The binder covered a surface of the Fur-regulated basic protein FbpA from Brevibacillus made up of a short strand, the small helix and loop that follow it, and one face of a longer helical stretch. The binder was a nanobody (VHH) of 121 residues. Every structure and every effect on binding described here was computed, not measured.

Target sequence: MTDEQLAILKSFGFCMEQGQVKHLKLGIVTDSKEFAGFSSAEELRAHVKALLRTQCQWKRGKETEGM

Starting nanobody: QVQLQESGGGLVQPGGSLRLSCAASGRTSNIIQSSWFRQAPGKEREFVATAYLIEGRTFYADSVQGRFTVSRDNAKNTVYLQMNSLKPEDTAVYYCAIRQPGEYDISNYYWGQGTQVTVSS

Co-folded model of the target and the binder:
Amino acid sequence: MTDEQLAILKSFGFCMEQGQVKHLKLGIVTDSKEFAGFSSAEELRAHVKALLRTQCQWKRGKETEGM
Amino acid sequence: QVQLQESGGGLVQPGGSLRLSCAASGRTSNIIQSSWFRQAPGKEREFVATAYLIEGRTFYADSVQGRFTVSRDNAKNTVYLQMNSLKPEDTAVYYCAIRQPGEYDISNYYWGQGTQVTVSS
Repeated sequence: MTDEQLAILKSFGFCMEQGQVKHLKLGIVTDSKEFAGFSSAEELRAHVKALLRTQCQWKRGKETEGM
Repeated sequence: QVQLQESGGGLVQPGGSLRLSCAASGRTSNIIQSSWFRQAPGKEREFVATAYLIEGRTFYADSVQGRFTVSRDNAKNTVYLQMNSLKPEDTAVYYCAIRQPGEYDISNYYWGQGTQVTVSS
């Protein structure tokens, strides 16, 4: 993972721990290799946004299901 | 928990095609993302492709963009990787992974055992 890729992930609220990439607020744990295959910062940002949106949408669905 | 079984690997000539399958069984509810990774001998595992089920978007590593397509059959709890225009560099064990919320609603990848793809003359 390049320094630029790491900075992008951190800007979205991810932290790095022992080869894992975590988003503590949303409850995501993933493999750092998931982000290594993108040479474009634009494509990496799009992937990260999709991951966050998907997790956020699941959490909203779970909250309304519980009502 | 969830169990994943990859299939469809094999030996194929350069320029050929294969379709990999990943069947999910056990705890299959709330699968929100399906991905493919690969690992060649002596190399680290690398990302290949992903599909987000709720959002519906797909993403591909640069090395496979335009040649590989990920798709899903929700009725069968199965994800596919269609691999076209195969190159010797695509030789690897291919792993299916799914993202599924678990303990404390933390979403994590769960991994299959892998299927071998060999591209050689």

Residues are numbered sequentially along each chain, not by an antibody scheme. In the starting model, CDR2 lay along the target's helix from His47 to Trp58, CDR3 paired with its strand at Gly27 and Val29, and several binder side chains gathered around its Glu34. Each variant was made from the running best and compared with it.

Mutating binder tyrosine 104 to arginine, in CDR3, raised predicted affinity, and the mutation was kept. Neither side chain made a lasting contact with the target. Framework residues Phe37 and Phe47 gained packing on target Lys33 and His47 respectively, but nothing at position 104 itself explained the gain.

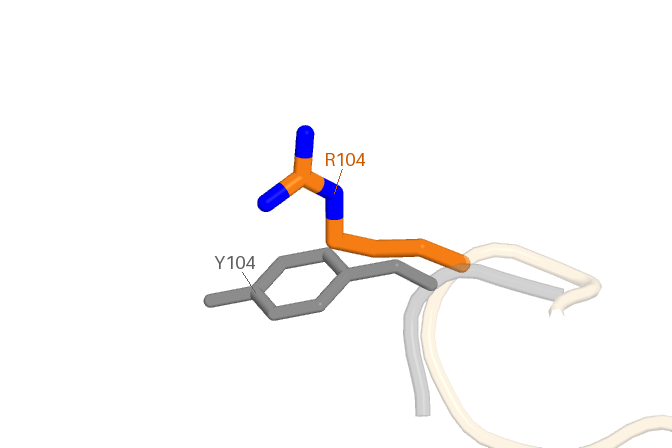
Tyrosine 104 to arginine, with the old side chain gray and the new one orange; target residues, blue in other close-ups, are too distant to be drawn. These views use one predicted model apiece and draw its polar contacts as dashes; only those that persist from model to model count as bonds in the text.

Threonine 50 to serine and glutamate 55 to serine, made together in CDR2, left predicted binding far weaker. Thr50 had rested against target His47, and Glu55 had touched target Ala50 and formed a salt bridge with Arg53. The variant could not be placed reliably, and neither mutation could be blamed individually.

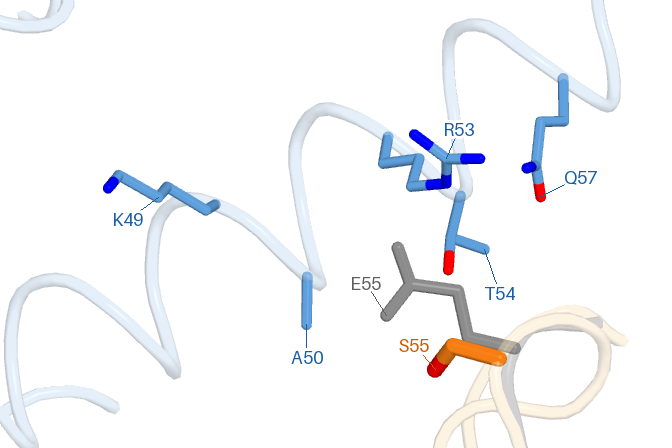
Glutamate 55 to serine, laid onto the earlier pose, near target Ala50, Arg53 and Thr54.

With aspartate 105 to phenylalanine, in CDR3, computed binding went down. Asp105 had lain against target Trp58, formed a salt bridge with Lys62 and made a backbone hydrogen bond to Gln55. Phe105 kept only the Trp58 contact, suggesting that the ring did not repay the lost polar interactions here.

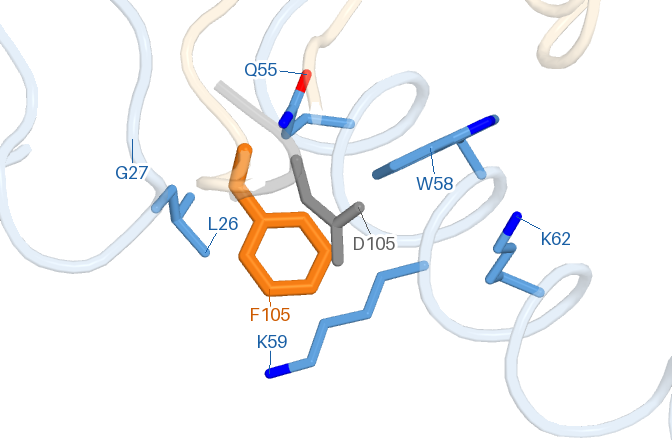
Aspartate 105 to phenylalanine, with target Gln55, Trp58, Lys59 and Lys62.

Next door, isoleucine 106 to lysine was strongly disfavored by the calculation. Ile106 had covered Gly27 and Val29 of the target strand, whereas lysine only grazed Val29, and binder Asp105 lost its packing on target Trp58 and Lys62. A flexible, charged side chain probably suited this nonpolar patch poorly.

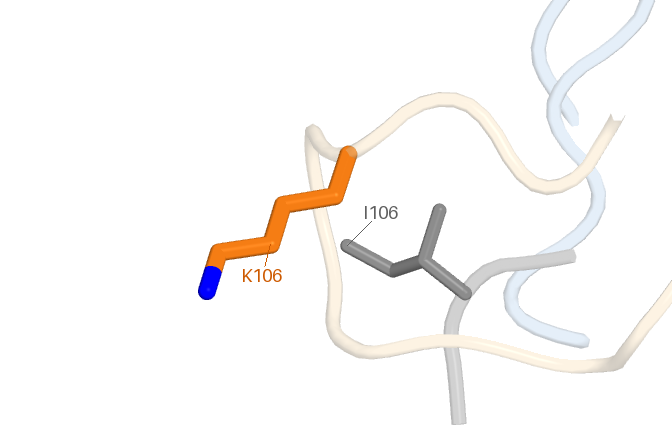
Isoleucine 106 to lysine, with the old binder laid onto the new pose and no target residue near enough to draw.

Predicted affinity was lower for isoleucine 106 to glutamine. Glutamine still reached target Val29 but not Gly27, and binder Asn108 lost its own contact with Val29. That a neutral polar residue cost less than a charged one was consistent with a hydrophobic preference at this position.

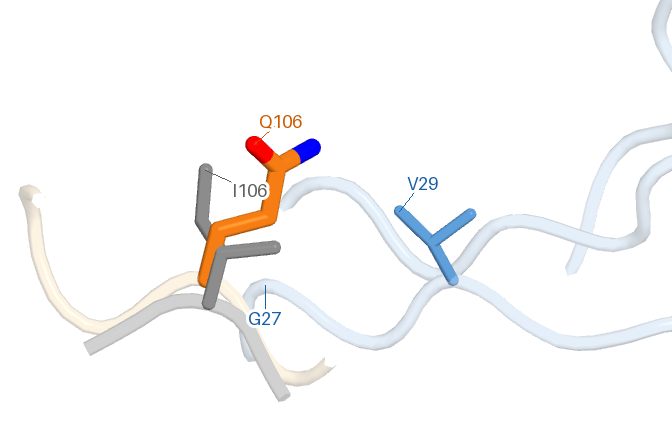
Isoleucine 106 to glutamine, beside target Gly27 and Val29.

Changing aspartate 105 to tyrosine weakened predicted binding. Tyrosine kept the backbone hydrogen bond to target Gln55 and spread across Trp58, Lys59 and Lys62, but could not form the salt bridge. Binder Arg99, Ile106 and Asn108 also lost contacts with the target strand, so broader coverage of the helix may have come at the strand's expense.

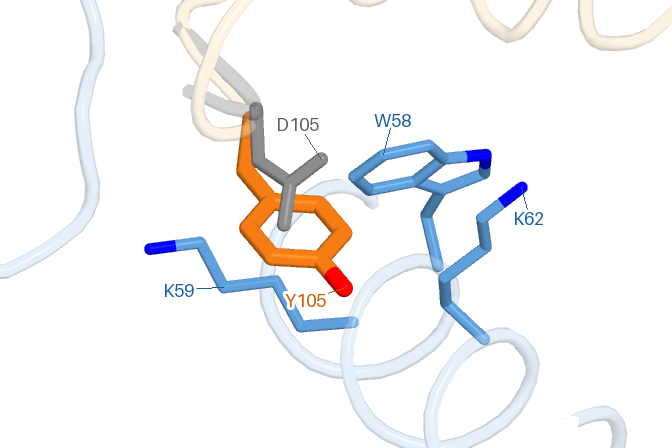
Aspartate 105 to tyrosine, with target Trp58, Lys59 and Lys62.

Computed binding went down sharply with arginine 99 to tyrosine, in CDR3. Arg99 had linked several parts of the target, hydrogen bonding to Thr30 and the Val29 backbone, pairing with the charge of Glu34 and leaning on Leu51. No dependable pose emerged for the variant, plausibly because tyrosine lacks arginine's charge and multiple hydrogen bond donors.

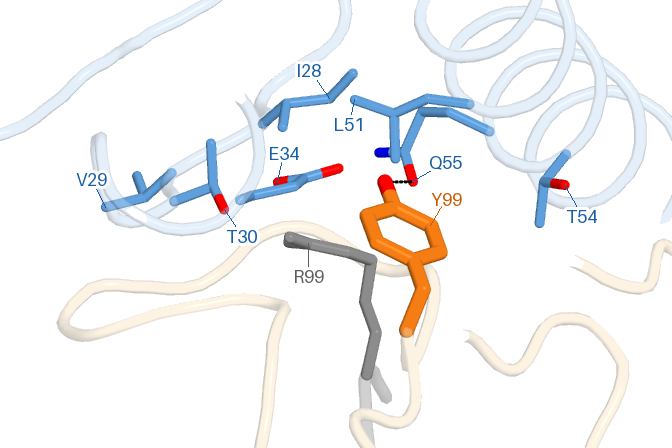
Arginine 99 to tyrosine, among target Val29, Thr30, Glu34 and Leu51.

The calculation disfavored aspartate 105 to serine. Serine touched target Trp58 but gave up Gln55 and Lys62. Since a small polar residue had now fallen short alongside two aromatic ones, the missing negative charge seemed a likelier common cause than size.

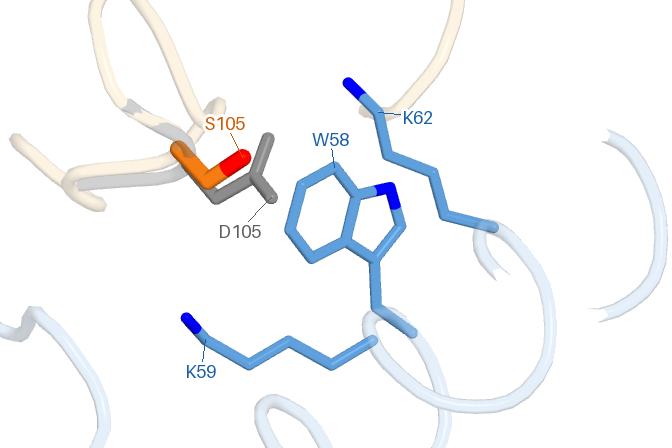
Aspartate 105 to serine, near target Trp58, Lys59 and Lys62.

In CDR2, tyrosine 52 to tryptophan gave much lower predicted affinity. Tyr52 had hydrogen bonded to target His47 while nestling among His47, Ala50, Leu51 and Thr54. The variant's placement was uncertain, but the larger ring, lacking the hydroxyl, may have been unable to reproduce that fit.

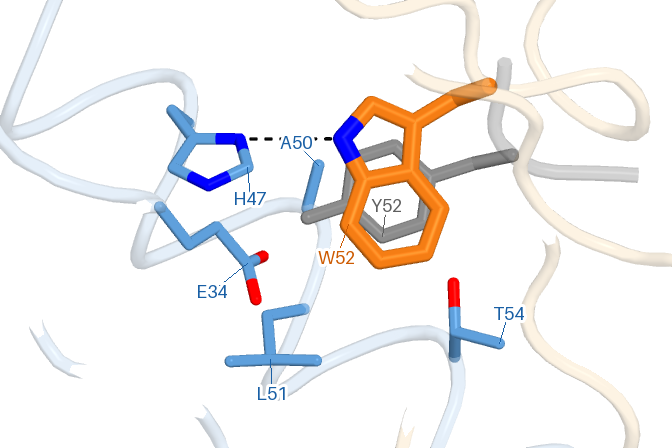
Tyrosine 52 to tryptophan, with target His47, Ala50, Leu51 and Thr54.

In CDR3, serine 107 to threonine gave stronger predicted binding and joined Arg104 in the running best. Threonine preserved the backbone hydrogen bonds with target Gly27 and Val29 and the hydrogen bond to Gln55, and added packing against Gln55 and Trp58. Its extra methyl group probably filled spare room, and its branched shape generally suits a strand conformation.

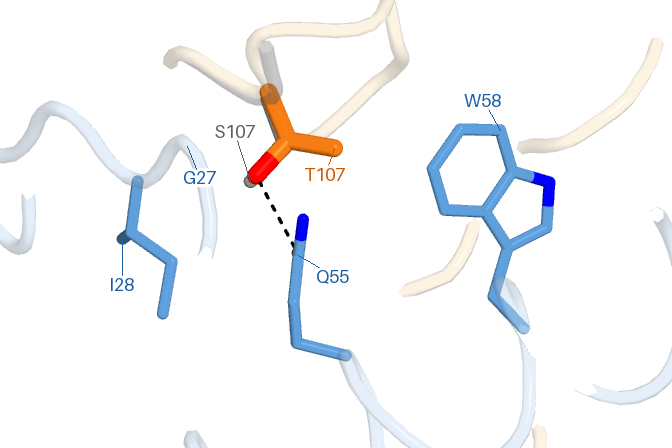
Serine 107 to threonine, with target Gly27, Ile28, Gln55 and Trp58.

Asparagine 108 to arginine left computed binding essentially unchanged and was not kept. Asn108 had sat against target Val29, which arginine only brushed, while binder Ile106 gained contact with that valine. The two shifts may have offset each other.

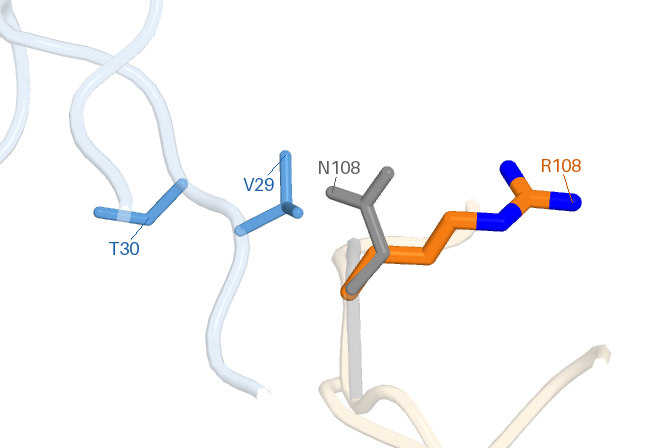
Asparagine 108 to arginine, beside target Val29 and Thr30.

Aspartate 105 to phenylalanine, now made alongside Thr107, lowered predicted affinity greatly. The ring lay against target Trp58 and Lys62, but the salt bridge to Lys62 was gone, as was another between framework Arg45 and target Asp31. Binder Phe47 and Ile106 also lost packing, so the cost appeared to extend across the interface.

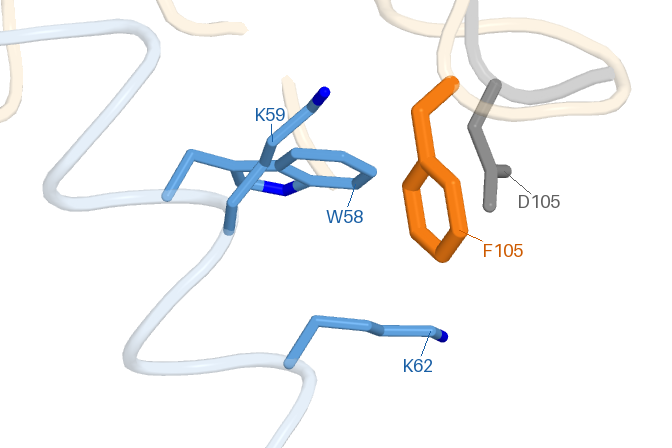
Aspartate 105 to phenylalanine, with target Trp58, Lys59 and Lys62.

The pair tyrosine 52 to leucine and tyrosine 109 to glutamate was heavily disfavored by the calculation. It removed the CDR2 ring that hydrogen bonded to target His47 and the CDR3 ring that hydrogen bonded to and covered target Glu34, and no trustworthy pose resulted. The new glutamate may have repelled Glu34, though the two mutations' effects could not be separated.

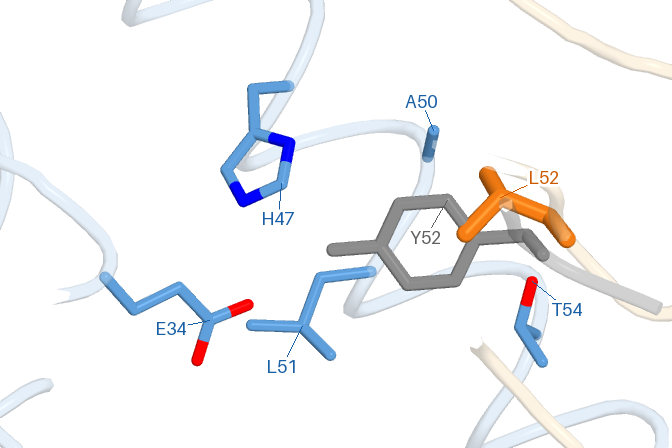
Tyrosine 52 to leucine, near target His47, Ala50, Leu51 and Thr54.

Predicted binding was far weaker after arginine 57 to valine, in CDR2. Arginine had only skimmed target Ala46, and valine only skimmed Ala50. Binder Glu55 shifted its packing from target Ala50 to Arg53, and binder Phe47 lost target His47, but these small changes did not explain so large a drop.

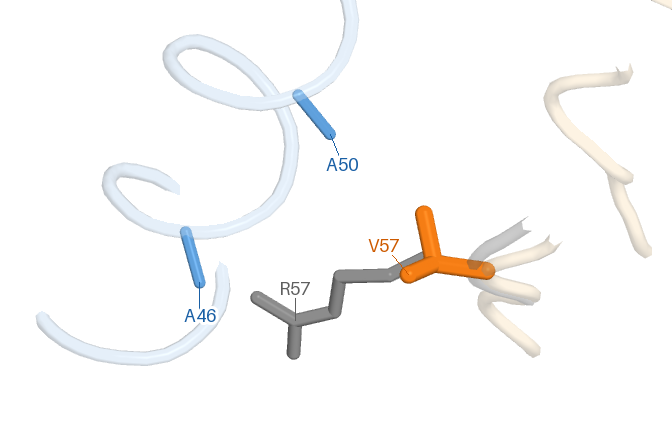
Arginine 57 to valine, with target Ala46 and Ala50.

Arginine 99 to serine sent computed binding steeply down. Serine kept none of arginine's contacts with target Val29, Thr30, Glu34 and Leu51, and the nanobody adopted a different pose. Together with the tyrosine variant, this suggested that a long, positive side chain here helped orient the binder.

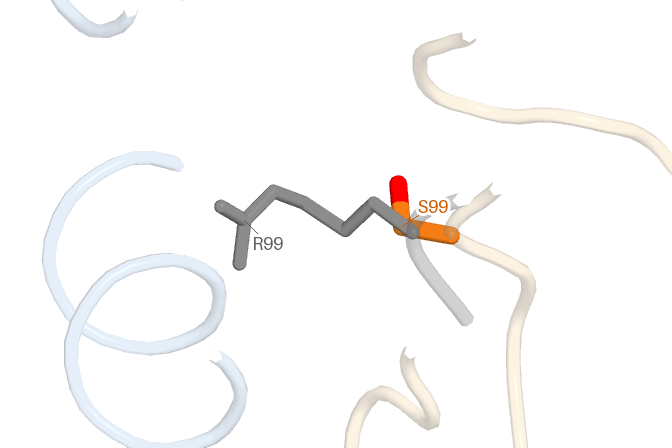
Arginine 99 to serine, with the old binder laid onto the new pose and no target residue within drawing range.

For tyrosine 109 to glycine, predicted affinity was far lower. The mutation removed both the packing and the hydrogen bond at target Glu34, and the complex could not be modelled with confidence. Besides leaving a gap, glycine may have loosened the end of CDR3.

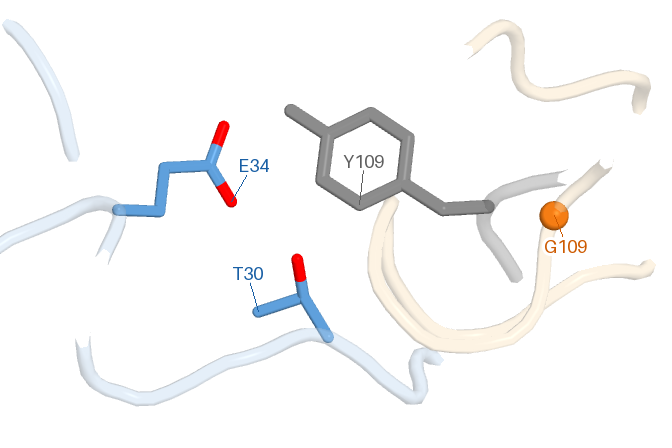
Tyrosine 109 to glycine, laid onto the earlier pose, with target Thr30 and Glu34.

The pair aspartate 105 to phenylalanine and tyrosine 109 to phenylalanine was favored by the calculation, and both mutations were kept. Phe109 gave up the hydrogen bond to target Glu34, but packed against Thr30 and Glu34 and formed a backbone hydrogen bond with Val29. Phe105 traded target Trp58 and the salt bridge for packing along Lys59, Lys62 and Glu63. Phe105 alone had been strongly disfavored in the same running best, so adding Phe109 reversed its outcome, perhaps by letting CDR3 pair further along the target strand. Phe109 was never tried alone, leaving open whether Phe105 helped or was merely tolerated.

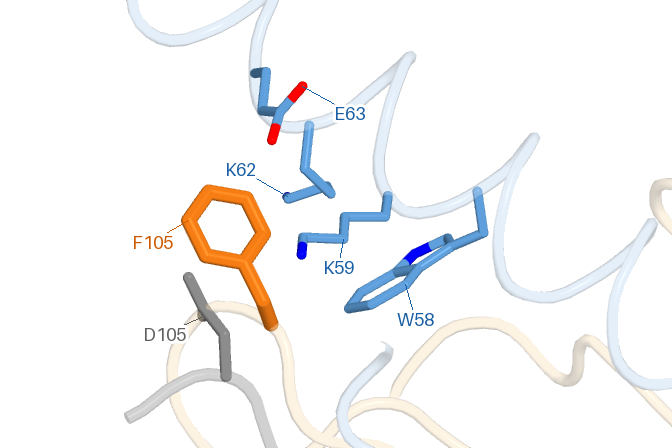
Aspartate 105 to phenylalanine, with target Trp58, Lys59, Lys62 and Glu63.

That variant was the best overall, carrying Arg104, Phe105, Thr107 and Phe109, and its predicted binding was far stronger than that of the starting nanobody.

Final nanobody: QVQLQESGGGLVQPGGSLRLSCAASGRTSNIIQSSWFRQAPGKEREFVATAYLIEGRTFYADSVQGRFTVSRDNAKNTVYLQMNSLKPEDTAVYYCAIRQPGERFITNFYWGQGTQVTVSS

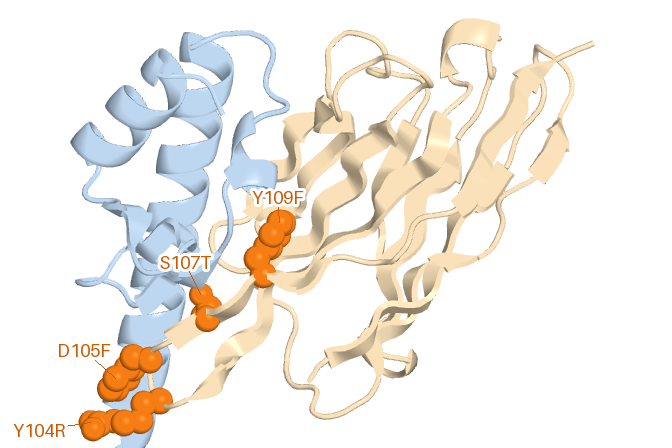
The whole final complex, with the target pale blue, the binder pale orange and side chains that differ from the start as orange spheres.

Against this target, the predictions favored a CDR3 whose backbone paired with the target strand at Gly27 and Val29. On the binder, that went with hydrophobic isoleucine at 106, threonine at 107 to meet target Gln55 and Trp58, and an aromatic ring at 109 over target Glu34. They also favored keeping binder Arg99 opposite Glu34 and binder Tyr52 against the target helix at His47. Arginine was preferred at binder positions 57 and 104, for reasons the contacts did not reveal. Position 105 depended on context: aspartate, paired with target Lys62, did best alongside Tyr109, and phenylalanine was favored only together with Phe109. The predictions argued against polar or charged residues at 106, tyrosine or serine at 99, tryptophan at 52, glycine at 109, and shortening 50 and 55 together.